# Side-chain replacements in an antibody Fv directed at a DUF952 protein

The target was a DUF952 domain-containing protein from Balneolaceae: MIRKLLEIDLLFTLIRKEDWKAFSESGIFEPDSLEEQGYIQCFLGSQIQEAANSFFSKENDLLLIVIDPLRLQVPIKHEKEGDQTYPNVYGSFSIDAIIDRIVLRKGKKGDFSVKVKHFD

The starting Fv was: VH: EVQLVQSGAEVKKPGSSVKVSCKASGGTFSSDSFSWVRQAPGQGLEWMGVITLLFDLTNYAQKFQGRVTITADESTSTAYMELSSLRSEDTAVYYCARARGGVSGLLSWGQGTLVTVSS VL: NFMLTQPHSVSESPGKTVTISCTRSSGKIGHFSVQWYQQRPGSAPTTVIYENNKRPSGVPDRFSGSIDSSSNSASLTISGLKTEDEADYYCQSYDVFLTTSVFGGGTKLTVL

The predicted pose of the binder on its target:
Amino acid sequence: MIRKLLEIDLLFTLIRKEDWKAFSESGIFEPDSLEEQGYIQCFLGSQIQEAANSFFSKENDLLLIVIDPLRLQVPIKHEKEGDQTYPNVYGSFSIDAIIDRIVLRKGKKGDFSVKVKHFD
Amino acid sequence: EVQLVQSGAEVKKPGSSVKVSCKASGGTFSSDSFSWVRQAPGQGLEWMGVITLLFDLTNYAQKFQGRVTITADESTSTAYMELSSLRSEDTAVYYCARARGGVSGLLSWGQGTLVTVSS
Amino acid sequence: NFMLTQPHSVSESPGKTVTISCTRSSGKIGHFSVQWYQQRPGSAPTTVIYENNKRPSGVPDRFSGSIDSSSNSASLTISGLKTEDEADYYCQSYDVFLTTSVFGGGTKLTVL
């Protein structure tokens, strides 16, 4: 159903590159934040750059996780935090819901630069 | 189903450049990635690079860094690969291939474009 | 970086089963997906397995893929061999951290 992915918003989340190993071995995406706060904070495409630079400013590399929300079997809640509303995922999920992984690296100015192109 | 149709065969002189096109039809262009893979006569497949259109990102094999440029034109649903400073060992069939979502799983392949580099 | 090593050739009789291996030299095979491509002489490759064990539409279920973590290898298994399966087969994996795609050297399958 690749055509249906293009008719909905994808979800994104950010992890450290070294954290992927455990999820690839278990087949389950369950970052420590899920146990610590009860949900996985995710982002819309327009939110990724600010999130990387605000929440992960000390990291040099990040792994951007691209999620197909149609493959999730857990709730997605859009919740306000500060000036932003984030799509929070309430549970772990199979890595089969992850359709892509992109390495983000800081540029010469010391921040992350990433833009998701519009689907239309 | 997605179809990829490539430009025709080319004969080039050493030191020149070639630009091969790959027109996609039957699918959504902007959410996919397009890889370029070549095959010299009697040889295996060799990855050259990829463009990931969702993020407008390119990655090139180290071997081709500095000589290859991969671009796309969304208005015509066409990906391009340009290889400069051609040598005789660049004689090969050049394929474009489409991956679903990212760079994993090349699901559709173009018919190939023979580029012959001769003096 | 890493290499994917395949046997140069394999052969088997029609109706039988063949397995083609793909061994990763460094890093773990299971961290990134493995694809398998079929290429008949004079033709473009076609995809027979993606994401370790998934078949594109139109690929018969006698083609299967698997990962063996203990040998750090992937395998393509073709059961019920037909003469039309005679082709070159390539494994491939894209390592996101290295931003590099690697093809195996290819395996010539002879069906006789």

The site comprised target strand residues, including Phe12, Leu63, Leu64, Val66 and Ile99 to Val103, with nearby helices and loops. Binder residues are marked heavy or light and numbered sequentially along each chain; unmarked residues belong to the target. Structures and binding changes alike were computed, not measured. Each variant was built on and compared with the template, the best design up to that point.

## 1. Heavy 55 and 103

This variant carried methionine in place of heavy Phe55, which lay against Phe12, Leu64, Val66, Ile102 and Val116, and alanine in place of heavy Val103, which grazed Asp100. The pair was predicted to destabilize the complex and was dropped. No reliable pose emerged; methionine may have filled that hydrophobic patch less well.

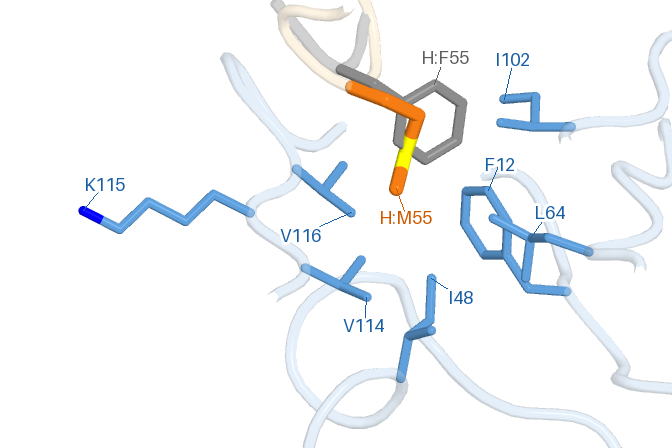
Methionine (orange) in place of heavy Phe55 (gray), with target residues in blue, including Phe12, Leu64 and Ile102. Here and below, any dashes link polar atoms that lie close in one sampled model; the text goes by what most predictions agree on, which may be fewer bonds.

## 2. Heavy 56 and light 97

Glycine stood in place of heavy Asp56, which touched Lys117, and isoleucine in place of light Phe97, which contacted Lys17, Trp20 and Leu63 and hydrogen-bonded through its backbone to Arg105. The modelled grip loosened, and the template stayed. Without a dependable pose, neither added loop flexibility nor lost aromatic surface could be singled out.

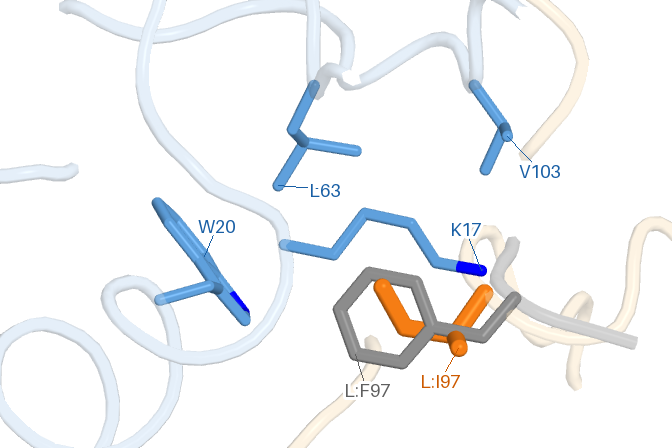
Isoleucine in place of light Phe97, with target Lys17, Trp20 and Leu63.

## 3. Heavy 32

Phenylalanine went in place of heavy Asp32, which only brushed Ile2. This left a weaker predicted binder, which was discarded. The pose was uncertain, and the faint original contact did not explain the loss.

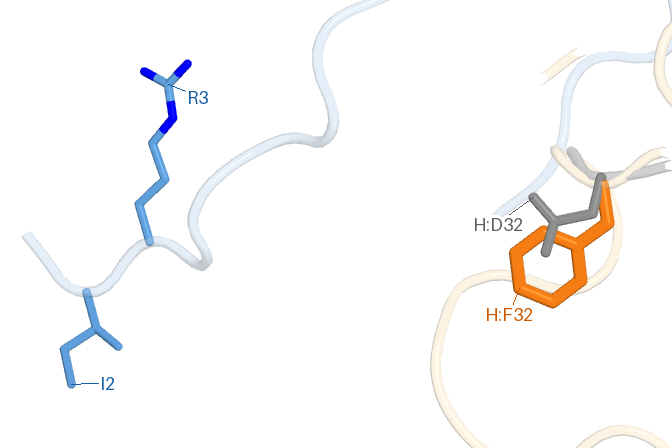
Phenylalanine in place of heavy Asp32, with target Ile2 and Arg3.

## 4. Heavy 55

Glycine in place of heavy Phe55 removed the ring from the patch around Phe12 and Leu64. The computed complex was destabilized, so phenylalanine stayed. Although no trustworthy pose resulted, this lone replacement suggested that the patch needed hydrophobic bulk.

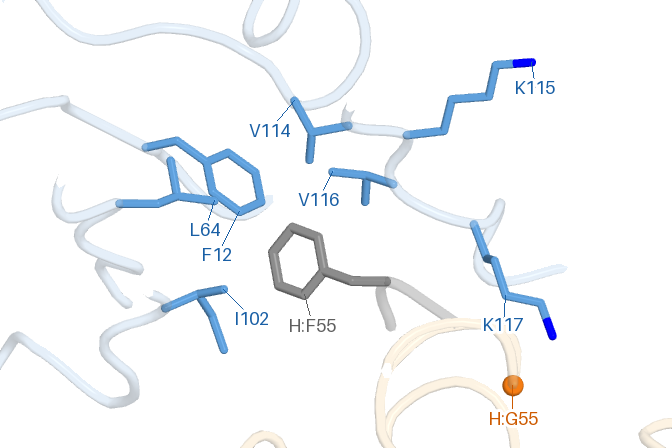
Glycine in place of heavy Phe55, laid onto the template's pose, with target Phe12, Leu64 and Ile102.

## 5. Light 33 and 96

Threonine was put in place of light Ser33, which had no lasting target contact, and lysine in place of light Val96, which rested on Arg101. The predicted grip slackened, and neither was kept. The binder could not be placed with confidence, though repulsion between lysine and Arg101 was plausible.

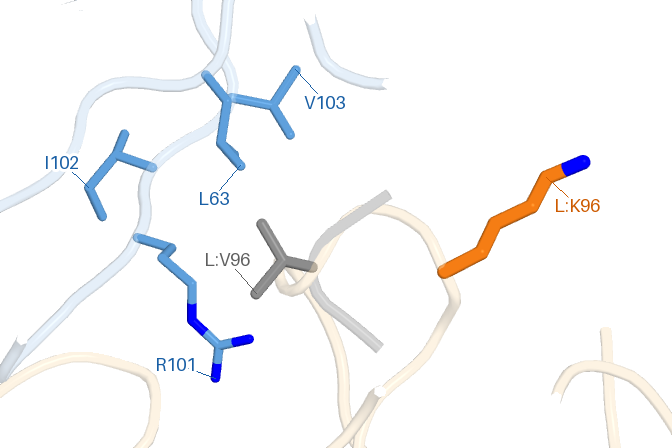
Lysine in place of light Val96, laid onto the template's pose, with target Leu63 and Arg101.

## 6. Heavy 28 and light 97

Tyrosine in place of heavy Thr28, which hydrogen-bonded to Arg3 and touched Leu6, accompanied isoleucine in place of light Phe97, the neighbour of Lys17, Trp20 and Leu63. The variant was expected to bind more weakly and was set aside. Its pose was unresolved. Both losses involving this isoleucine hinted that the ring mattered, but neither isolated it.

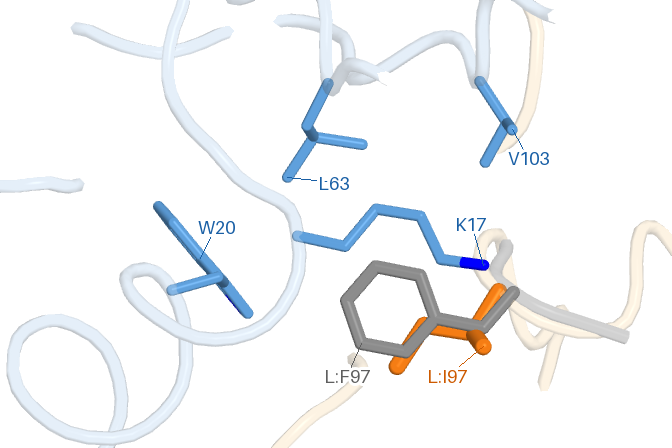
Isoleucine in place of light Phe97, laid onto the template's pose, with target Lys17, Trp20 and Leu63.

## 7. Light 28 and 31

Valine went in place of light Lys28, salt-bridged to Glu25, and glutamate in place of light His31, which touched Lys21 and hydrogen-bonded through its backbone to Trp20. The pair greatly stabilized the predicted complex, and this variant became the template.

Light Glu31 kept both contacts, while light Val28 skimmed Lys21. Light Phe32 took over from light Phe97 against Trp20, and heavy Leu54 gained Leu10 and Phe12. A more negative loop probably suited the positive Lys21, although the replacements were not tested separately.

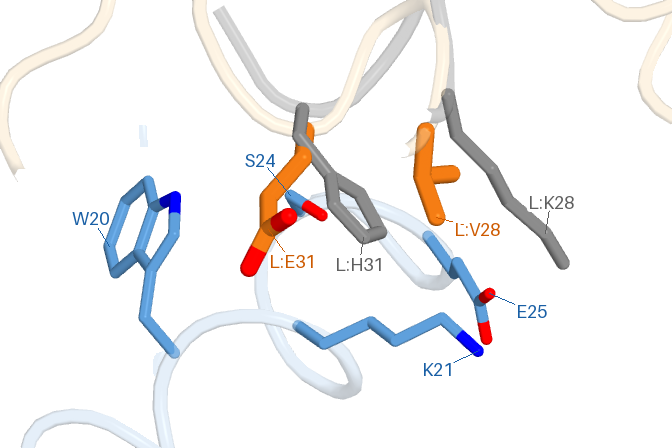
Glutamate in place of light His31 and valine in place of light Lys28, with target Trp20, Lys21 and Glu25.

## 8. Heavy 104 and light 99

Asparagine stood in place of heavy Ser104, hydrogen-bonded to Arg101, and glutamate in place of light Thr99, which lacked a steady partner. The modelled grip tightened, and both were carried forward.

Heavy Asn104 bonded to Arg101 and the Ile99 backbone, and the heavy Gly102 backbone reached Asp100. Arg105 lost its bond to the light Phe97 backbone but formed a salt bridge with light Glu99. Either set of new polar contacts could have accounted for the gain.

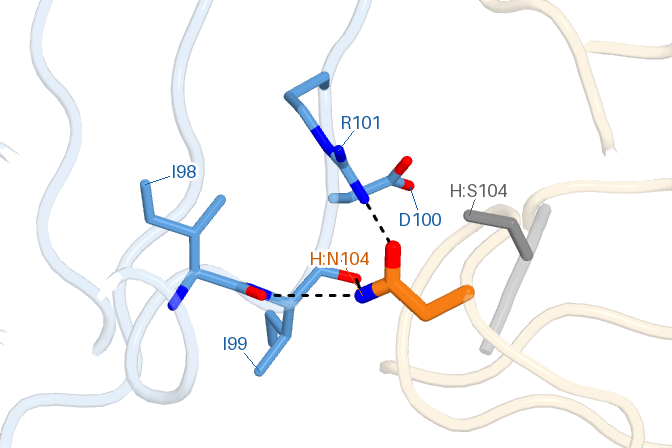
Asparagine in place of heavy Ser104, with target Ile99, Asp100 and Arg101.

## 9. Heavy 104 and light 54

Lysine in place of heavy Asn104, the partner of Ile99 and Arg101, came with proline in place of light Lys54, salt-bridged to Asp96. The result was a weaker binder by prediction, and the template held.

Those interactions vanished, and heavy Lys104 merely grazed Ile98. Heavy Gly102 and light Glu31 also lost contacts, although light Phe97 regained Arg105. The missing salt bridge and a positive charge near Arg101 were both possible causes.

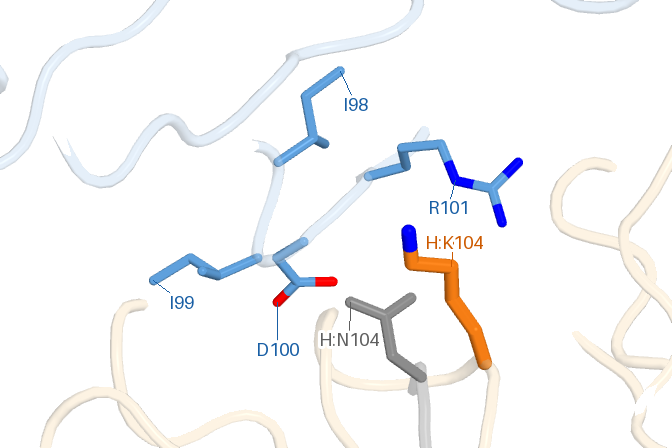
Lysine in place of heavy Asn104, with target Ile98 to Arg101.

## 10. Heavy 54 and light 54

Glutamine went in place of heavy Leu54, nestled against Leu10, Phe12 and Val116, and tyrosine in place of light Lys54, paired with Asp96. The computed complex was severely destabilized, and both were rejected.

Glutamine preserved a backbone bond with Lys117 but exchanged leucine's hydrophobic partners for Phe119. Tyrosine touched and hydrogen-bonded to Asp96 without offering a charge. Poorer nonpolar packing and lost charge pairing may both have contributed.

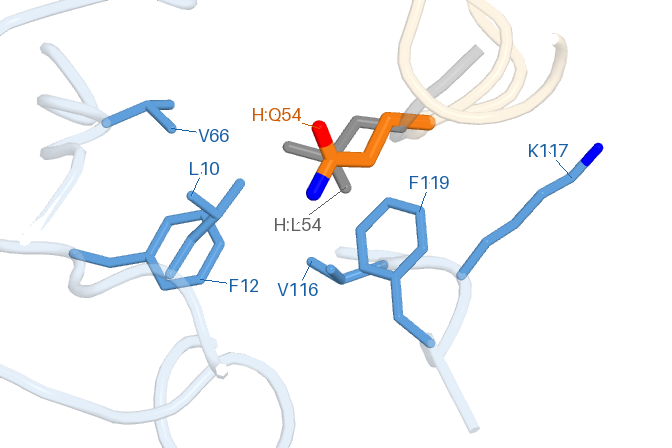
Glutamine in place of heavy Leu54, with target Leu10, Phe12, Val116 and Phe119.

## 11. Heavy 103

The only replacement was serine in place of heavy Val103, which scarcely reached Asp100. The predicted grip tightened, and serine joined the template. It hydrogen-bonded to Asp100 through both backbone and hydroxyl, and to the side chain and backbone of Arg101. A small polar residue apparently suited this charged stretch of strand better than valine.

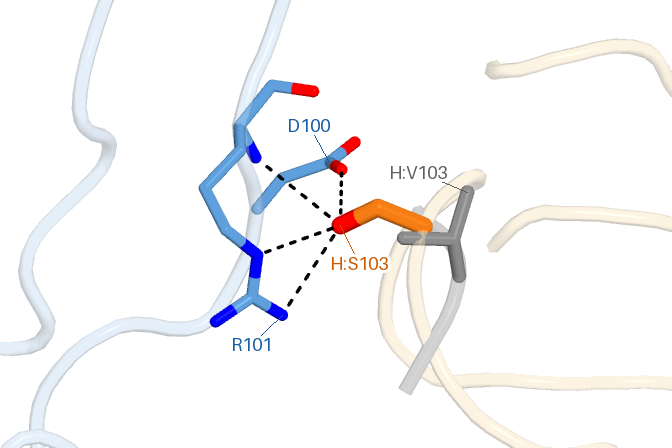
Serine in place of heavy Val103, with target Asp100 and Arg101.

## 12. Heavy 30 and 104

Asparagine stood in place of heavy Ser30, which touched Phe119, and serine returned in place of heavy Asn104, bonded to Ile99 and Arg101. This gave a stronger predicted binder, which became the template. Both positions kept their partners, and light Lys54 added packing against Asp96. These contacts hardly explained the gain, but asparagine seemed dispensable at heavy 104.

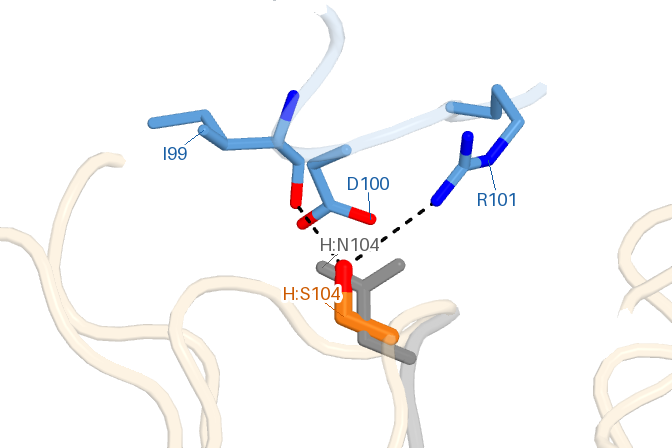
Serine in place of heavy Asn104, with target Ile99, Asp100 and Arg101.

## 13. Heavy 54 and light 51

Tyrosine went in place of heavy Leu54, which contacted Leu10, Phe12 and Val116, and threonine in place of light Glu51, which lay near the like-charged Asp96. The modelled complex was sharply destabilized, and neither was retained.

Tyrosine kept Leu10 and the Lys117 backbone bond and reached Val66, Phe119 and Asp100, but lost Phe12 and Val116. Heavy Phe55 lost Val66, and threonine found no stable partner. Crowding by the larger ring may have outweighed any relief of repulsion.

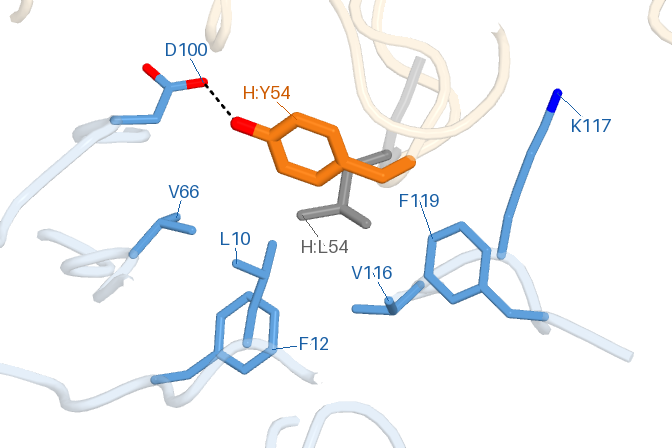
Tyrosine in place of heavy Leu54, with target Leu10, Phe12, Val66 and Asp100.

## 14. Heavy 57 and 100

Phenylalanine in place of heavy Leu57, which brushed Ile102, accompanied serine in place of heavy Arg100, which salt-bridged Asp68 and lay against Ile99, near the like-charged Arg71. The predicted grip loosened, and the template stayed.

Phenylalanine settled against Ile102, serine only skimmed Ile99, and packing against Lys117 passed from heavy Glu74 to heavy Asp56. Losing the Asp68 bridge probably cost more than the ring added.

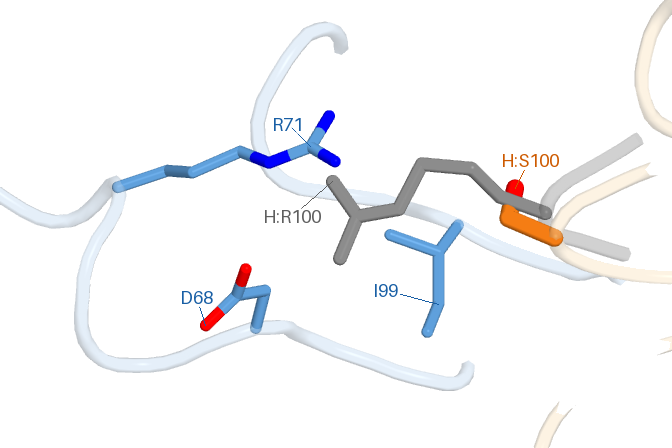
Serine in place of heavy Arg100, with target Asp68, Arg71 and Ile99.

## The resulting design and the target's preferences

Variant 12 was the best overall and was predicted to bind far better than the start, from which it differed by heavy Asn30 and Ser103 and light Val28, Glu31 and Glu99.

Its sequence was: VH: EVQLVQSGAEVKKPGSSVKVSCKASGGTFNSDSFSWVRQAPGQGLEWMGVITLLFDLTNYAQKFQGRVTITADESTSTAYMELSSLRSEDTAVYYCARARGGSSGLLSWGQGTLVTVSS VL: NFMLTQPHSVSESPGKTVTISCTRSSGVIGEFSVQWYQQRPGSAPTTVIYENNKRPSGVPDRFSGSIDSSSNSASLTISGLKTEDEADYYCQSYDVFLETSVFGGGTKLTVL

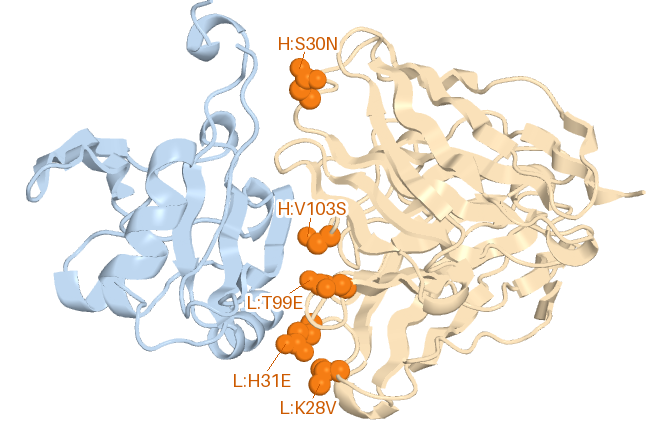
The final complex, with the target pale blue, the binder pale orange and side chains differing from the start as orange spheres.

The predictions favored leucine at heavy 54 and phenylalanine at heavy 55 on the hydrophobic patch around Phe12, and small hydrogen-bonding residues at heavy 103 and 104 along Ile99 to Arg101. Evidence from paired replacements also supported an aromatic ring at light 97 and complementary charges: heavy Arg100 at Asp68, light Lys54 at Asp96, light Glu99 at Arg105, and light Glu31 with a neutral light 28 beside Lys21. The computed results argued against glutamine or tyrosine at heavy 54, removal of the heavy 55 ring, lysine near Arg101, and giving up the salt bridges to Asp68 and Asp96.